# Mutating a nanobody against an IrrE N-terminal-like domain-containing protein

Target sequence: MYHPWRHARDLGLAIEFVNGLRPRGTYAAGLVQIRAGLSQRERRVVLAHEIVHCERGDDGIACSRWHLQKRERAVHLTAARRLLPIEEIIAAQHEPDPAIALWVDDYTLALRMRHLDPHERRQLDLATDEWRIA

Starting nanobody, numbered sequentially along the chain: QVQLQESGGGLVQPGGSLRLSCIASGRTSSLNTMGWFRQVPGKERTFVSGIYLSIGYPYYVNSVKGRFTISRDRAKNTVYLQMNSLKPEDTAVYYCAALDKARERIYWGQGTQVTVSS

A model of the two together, with the target as the first chain:
């Protein structure tokens, strides 16, 4: 399982929790700010997103609506691929609440499922021999 | 028990489109997958498309990939099959199916006729 807190430490990032932060997270100059009061699941997703901004050199970029901007969707897709490796998706494929089981939110899971590559699709297809009844 | 109600079949010209719907009712909470099969008179029922209800992953038989799109609405216990670029070989009775792995049961609808003819 991908561990954004360890990844942030390995990159030398500082992390702050900020009351009333308008976006859920921001990145600038080696500092990630995360809105205080988010659940642990939400914090994990936000940190993973901001790490991608750090890796891209996107100083001072903040967005509360990731789905509305092409760059923010691309950034979040990179984070979603780290948060949701195909083997974990296969293991959770029949969970009643798969976003909870995978420790992400519904948007992150939906985005990931819309952007499966052909190899990942083949892995899911091989796992889908489900219309057999003994 | 689970009941499946199909709708949306009909007569269409080659190259046309139809949208099939299937509403599941009853004890639907344990269903894993819903999908579509089709049957031509005198032949066995064959798989067309399925969708995992939990993660929303769609999958298809090769002959319909790129032309058919399956989707689901979890709140309505409904699956849809959007059928585009229809060909005469798509002519069949289309059956909705629902899989309950825990109960080892497949539930079937009554079928809806799709006819593709000039």
């Amino acid at each position: 399982m991908y561990h954004p807190w360890r990844h942030a430490r390995d990159l030398g990032l500082a992390i702050e929790f900020v009351n009333g932060l308008r976006p859920r997270g921001t990145y600038a100059a080696g500092l990630v700010q995360i809105r205080a009061g988010l659940s642990q699941r939400e914090r994990r997703v936000v940190l993973a997103h901001e790490i991608v901004h750090c890796e891209r050199g996107d100083d001072g970029i903040a967005c509360s609506r990731w789905h509305l901007q092409k760059r923010e969707r691309a950034v979040h897709l990179t984070a979603a691929r780290r948060l949701l490796p195909i083997e974990e998706i296969i293991a959770a494929q029949h969970e009643p609440d798969p976003a909870i089981a995978l420790w992400v939110d519904d948007y992150t899971l939906a985005l990931r499922m819309r952007h499966l590559d052909p190899h990942e699709r083949r892995q899911l297809d091989l796992a889908t021999d489900e219309w057999r009844i003994a | 028990q689970v009941q499946l109600q199909e709708s949306g079949g009909g007569l269409v010209q080659p190259g046309g489109s139809l949208r099939l719907s299937c509403i599941a009712s009853g004890r639907t909470s344990s269903l894993n997958t819903m999908g579509w099969f089709r049957q031509v008179p005198g032949k066995e029922r064959t798989f067309v498309s399925g969708i995992y209800l939990s993660i929303g992953y769609p999958y298809y038989v090769n002959s319909v990939k790129g032309r058919f799109t399956i989707s689901r609405d979890r709140a309505k216990n409904t699956v849809y099959l959007q059928m585009n670029s229809l060909k005469p070989e798509d002519t069949a009775v289309y059956y909705c199916a629902a899989l309950d792995k825990a109960r080892e049961r497949i539930y079937w609808g009554q079928g809806t006729q799709v006819t593709v003819s000039s």

All structures and binding outcomes here come from computation, not from experiments.

## 1. Thr33→Ser

The nanobody's Thr33, in CDR1, hydrogen-bonds to target Glu130 and rests against Glu130 and Trp131. With serine, predicted binding is weaker. The candidate has no reliable placement on the target, but the lost methyl group may matter in this setting.

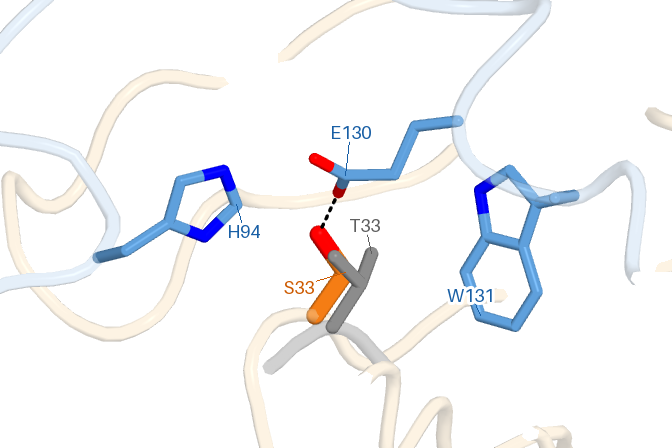
Thr33→Ser near His94, Glu130 and Trp131, with the old side chain gray, the new one orange and target residues blue. Each close-up shows one of several predicted models, with close polar atoms joined by dashes; only those that persist from model to model count as bonds in the text.

## 2. Ser54→Asp

In CDR2, Ser54 touches target His94 and hydrogen-bonds to the Glu95 backbone. This mutation is predicted to destabilize the complex. The binding geometry becomes uncertain, perhaps because aspartate brings bulk and negative charge close to an acidic loop.

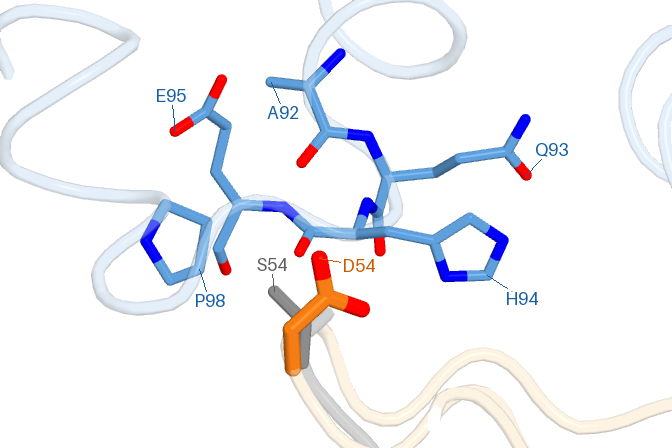
Ser54→Asp, overlaid on the earlier pose, near target His94 and Glu95.

## 3. Ile55→Asp/Tyr59→Leu/Leu99→Ile

Ile55 contacts target Gln93, Pro98 and Met113. Tyr59 lies against target Thr128 and hydrogen-bonds to Trp131, while Leu99 in CDR3 meets Glu130, Trp131 and Ile133.

Predicted affinity decreases sharply, and no dependable pose emerges. Putting a charge against a largely nonpolar patch is a plausible cause, though all three mutations could contribute.

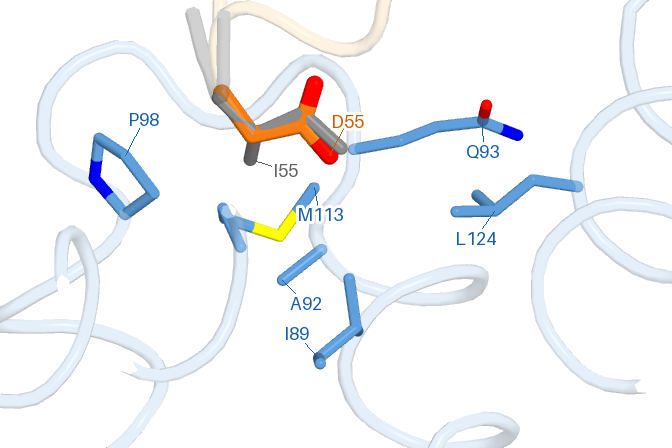
Ile55→Asp, overlaid on the earlier pose, near target Gln93, Pro98 and Met113.

## 4. Tyr59→Leu/Arg105→Pro

Tyr59's contacts are target Thr128 and Trp131, whereas Arg105 in CDR3 only grazes Ile133. Predicted binding is much weaker, with the pose unresolved. Leucine cannot supply tyrosine's hydrogen bond and proline may distort the loop, but their effects can't be separated here.

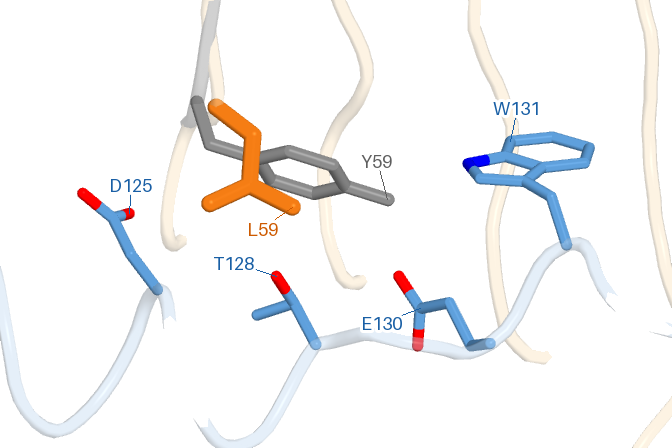
Tyr59→Leu, overlaid on the earlier pose, near target Thr128 and Trp131.

## 5. Tyr57→Met/Glu104→Gln

Tyr57 in CDR2 nestles among target Met113, Leu116, Arg121 and Leu124, hydrogen-bonding to Asp125 and the Arg121 backbone. Glu104 in CDR3 just brushes Ile133.

The pair is predicted to diminish binding, and the docking is uncertain. I suspect position 57, since methionine is nonpolar but has neither the ring nor the hydroxyl.

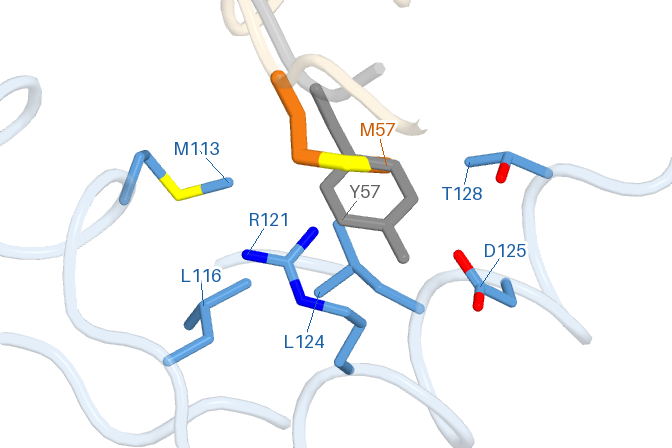
Tyr57→Met near target Met113, Leu116, Arg121, Leu124 and Asp125.

## 6. Ser54→Gly

This removes the serine side chain that sits by target His94 and Glu95. Predicted binding is improved, and the candidate becomes the template, the design that further mutations build on.

Gly54 only skims target Glu95, Pro96 and Pro98. Elsewhere, the nanobody's Asn32 gains a hydrogen bond to the His94 backbone and Lys101 settles against His94, while Thr33 loses its bond to Glu130. Glycine's small size or flexibility probably lets the loops seat better.

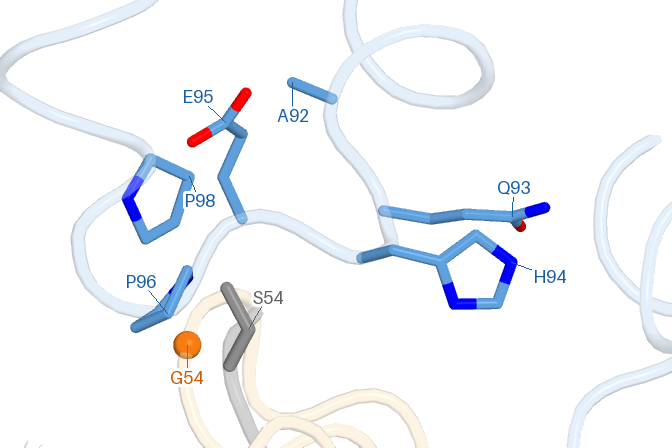
Ser54→Gly near target His94, Glu95, Pro96 and Pro98.

## 7. Gly54→Leu/Ile55→Val

Gly54 lightly touches the target's Glu95–Pro98 stretch, and Ile55 leans on Gln93, Pro98 and Met113. Predicted affinity decreases steeply, leaving no trustworthy pose. Leucine may crowd the target loop, and the shorter valine may fill its patch less well.

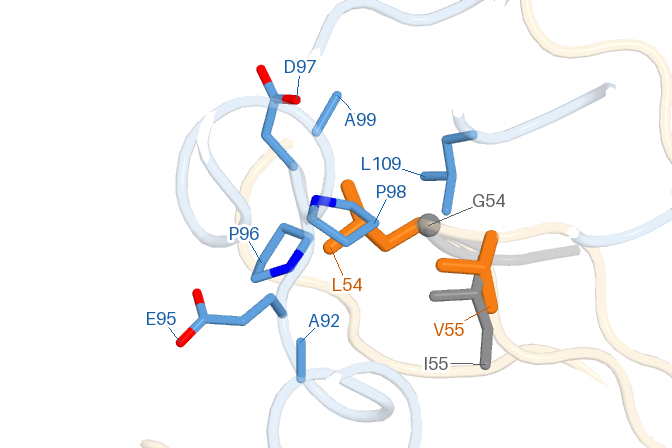
Gly54→Leu/Ile55→Val, overlaid on the earlier pose, near target Glu95, Pro96 and Pro98.

## 8. Thr33→Ile/Gly54→Leu/Arg105→Lys

In this template Thr33 contacts target Trp131, Gly54 skims the Glu95 loop, and Arg105 grazes Ile133. Predicted binding is greatly reduced, again without a settled pose. Leu54 is shared with candidate 7, which points toward crowding there without proving it.

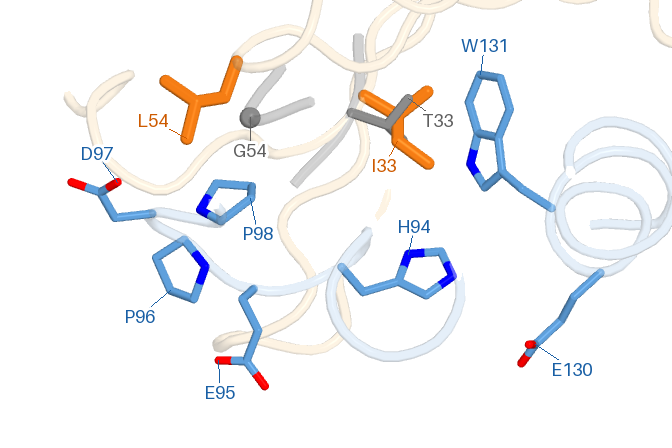
Thr33→Ile/Gly54→Leu near target Glu95, Pro96, Glu130 and Trp131.

## 9. Thr33→Gly/Tyr52→Lys/Lys101→Arg

Thr33 touches target Trp131, Tyr52 in CDR2 lies across Gln93, His94 and Thr128, and Lys101 in CDR3 meets His94. Together the mutations are predicted to boost binding substantially, and all three enter the template.

Lys52 hydrogen-bonds to target Gln93 and Thr128 while still resting against Thr128. Gly33 hardly reaches Trp131, and Arg101 keeps the His94 contact. A flexible, positive side chain plausibly suits this polar spot near Glu130, and glycine may make room for it, but no mutation is tested alone.

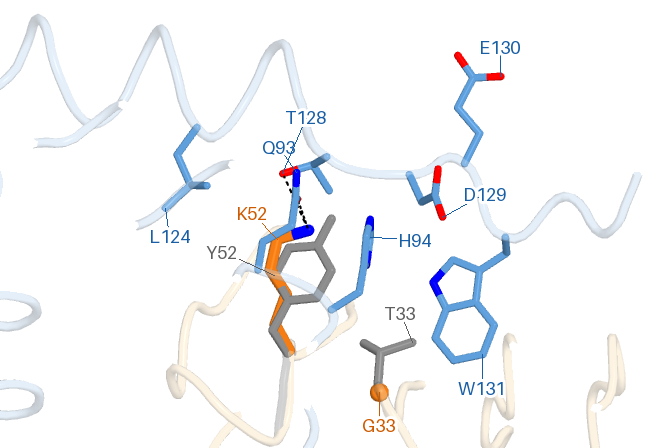
Thr33→Gly/Tyr52→Lys near target Gln93, Thr128, Glu130 and Trp131.

## 10. Gly33→Ser/Leu99→Met

Gly33 is at the fringe of target Trp131, and Leu99 contacts Trp131 and Ile133. Predicted binding is essentially unchanged, so the template stays.

Ser33 reaches target Glu130, while Met99 keeps Trp131 but gives up Ile133. The nanobody's Asn32 trades its hydrogen bond to His94 for a simple contact. Gains and losses may cancel, and the contrast with candidate 1 suggests that serine's effect depends on its neighbors.

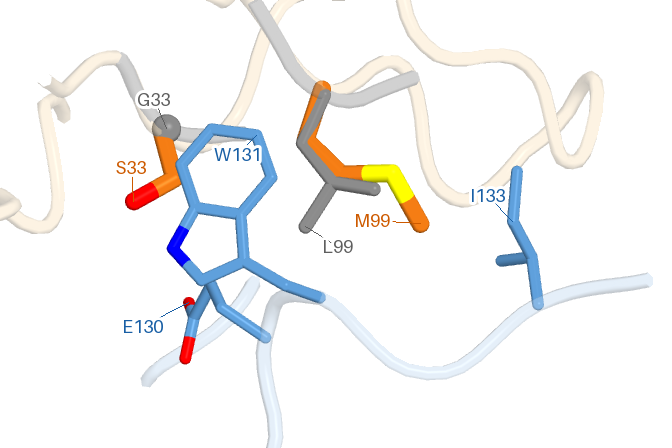
Gly33→Ser/Leu99→Met near target Glu130, Trp131 and Ile133.

## 11. Leu99→Met/Arg101→Leu/Ile106→Val

Within CDR3, Leu99 and Ile106 both press against target Trp131 and Ile133, and Arg101 touches His94. Predicted affinity decreases.

Met99 now contacts target Glu130 and Trp131, Leu101 keeps His94, and Val106 shifts to Ala134. Although Tyr59 gains a hydrogen bond to Glu130, positions 99 and 106 both let go of Ile133. That thinner nonpolar coverage is a likely cost.

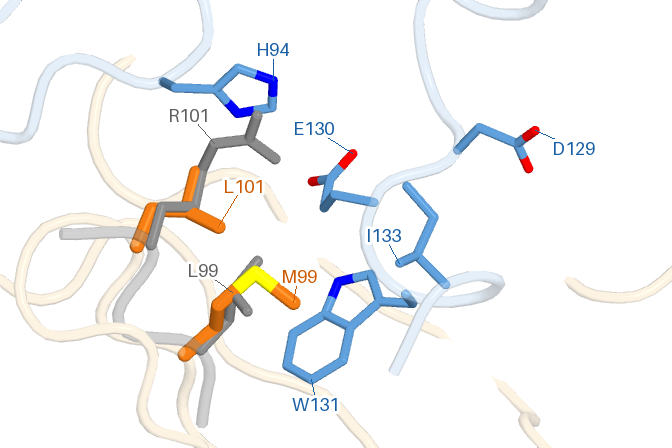
Leu99→Met/Arg101→Leu near target His94, Glu130, Trp131 and Ile133.

## 12. Tyr59→Leu

Tyr59 lies against target Thr128 and Trp131 and hydrogen-bonds to the latter. With this mutation alone, predicted binding is reduced.

Leu59 retains only Thr128. The nanobody's Ala97 also loses Trp131, while Ile106 picks up Ala134. Tyrosine's reach and hydroxyl seem to help secure the tryptophan, which may partly explain candidates 3 and 4.

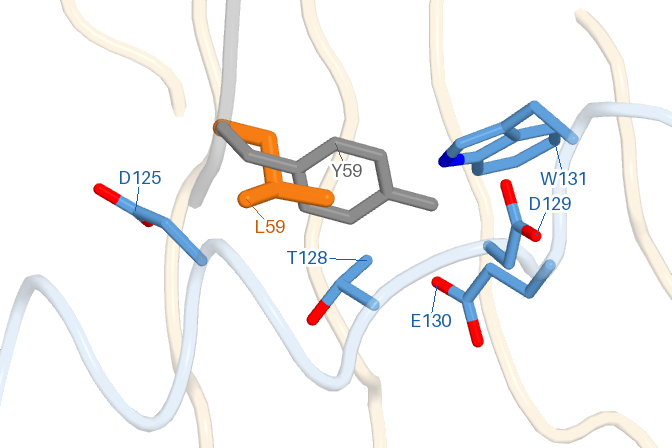
Tyr59→Leu near target Thr128, Glu130 and Trp131.

## 13. Ser30→Ile/Tyr59→Gln/Ala98→Tyr

Ser30 in CDR1 brushes target Pro96, Tyr59 engages Thr128 and Trp131, and Ala98 in CDR3 grazes Trp131. This set is predicted to destabilize the complex severely.

Gln59 hydrogen-bonds to target Thr128 but loses Trp131, and Lys52 loses its own bond to Thr128. Arg101 gains one to His94. Ile30 finds no lasting partner, and Tyr98 remains marginal. Polarity alone probably cannot replace the ring at 59, though the other mutations may add to the loss.

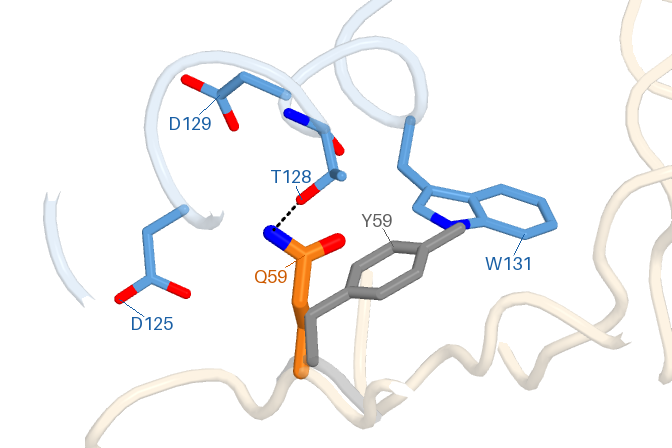
Tyr59→Gln near target Thr128 and Trp131.

## 14. Arg101→Leu/Glu104→Lys

Arg101 rests on target His94, and Glu104 is at the edge of Ile133. Predicted binding is stronger, and both mutations join the template.

Leu101 spans target His94 and Ile133, and Tyr59 adds a hydrogen bond to Glu130. Lys104 stays peripheral, though its charge may suit the acidic surface nearby. Leu101 also appears in candidate 11, so any benefit may depend on keeping Leu99 and Ile106, or the gain may come from Lys104.

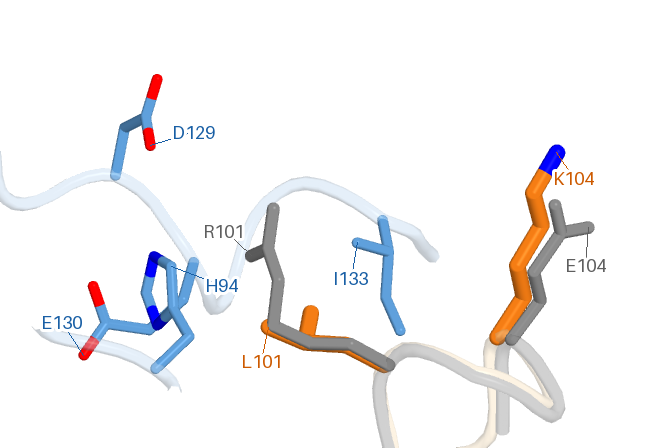
Arg101→Leu/Glu104→Lys near target His94, Glu130 and Ile133.

## 15. Asn32→Gln/Lys52→His

Asn32 hydrogen-bonds to the backbone of target His94. Lys52 now forms a salt bridge with Glu130 alongside its bonds to Gln93 and Thr128.

Predicted binding is far weaker, and the pose is unreliable. Histidine is shorter and usually neutral, so it would struggle to replace lysine, while glutamine may overshoot asparagine's partner.

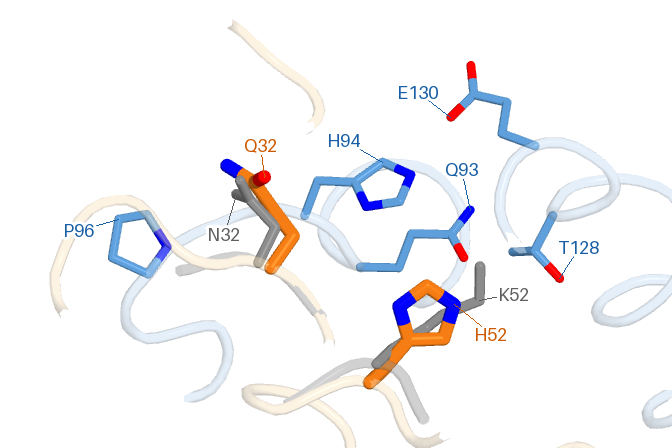
Asn32→Gln/Lys52→His near target Gln93, His94, Thr128 and Glu130.

## 16. Arg103→Glu

Arg103 in CDR3 has no persistent contact with the target. Predicted affinity decreases markedly.

Glu103 has none either, but Asn32 loses its bond to target His94, and Lys52 moves from Thr128 to Leu124, hydrogen-bonding to its backbone. Direct contacts don't explain this result. The charge reversal may reshape CDR3 or repel the target's acidic residues at a distance.

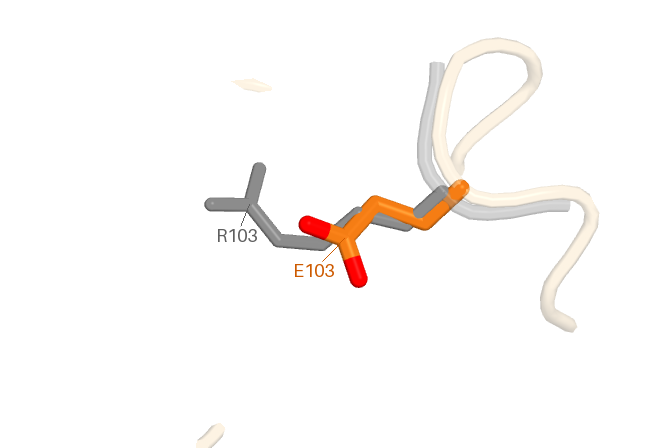
Arg103→Glu, with the old nanobody overlaid on the new pose and no target residue close enough to draw.

## What this target wants from a binder

Candidate 14 is the best overall, carrying Thr33→Gly/Tyr52→Lys/Ser54→Gly/Lys101→Leu/Glu104→Lys. Its predicted binding is much stronger than the starting nanobody's, and its interface is modelled with confidence.

Final sequence: QVQLQESGGGLVQPGGSLRLSCIASGRTSSLNGMGWFRQVPGKERTFVSGIKLGIGYPYYVNSVKGRFTISRDRAKNTVYLQMNSLKPEDTAVYYCAALDLARKRIYWGQGTQVTVSS

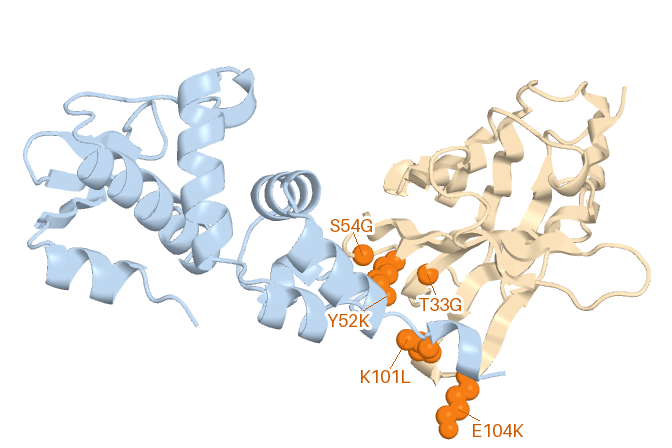
The final complex, with the target pale blue, the nanobody pale orange and side chains that differ from the start as orange spheres.

The predictions favor a nonpolar cradle for target Trp131, formed by the nanobody's Phe37, Phe47, Ala97, Leu99 and Ile106, with Leu99, Leu101 and Ile106 covering Ile133. They favor tyrosine at 59 to hold Trp131 and Glu130, and Ile55 and Tyr57 against the patch around Met113.

On the polar side, the preferred design has a long, positive Lys52 among target Gln93, Thr128 and Glu130. Asn32 and Arg74 hydrogen-bond to the backbone at target His94 and Pro96, respectively. Small residues fit best, with glycine at 54 and glycine or possibly serine at 33.

The predictions argue against aspartate at 54, leucine at 59 and glutamate at 103, each tested alone. On the less certain evidence of combined mutations, they also discourage bulk at 54, charge at 55, replacing Tyr57 or Lys52, and shortening Ile106.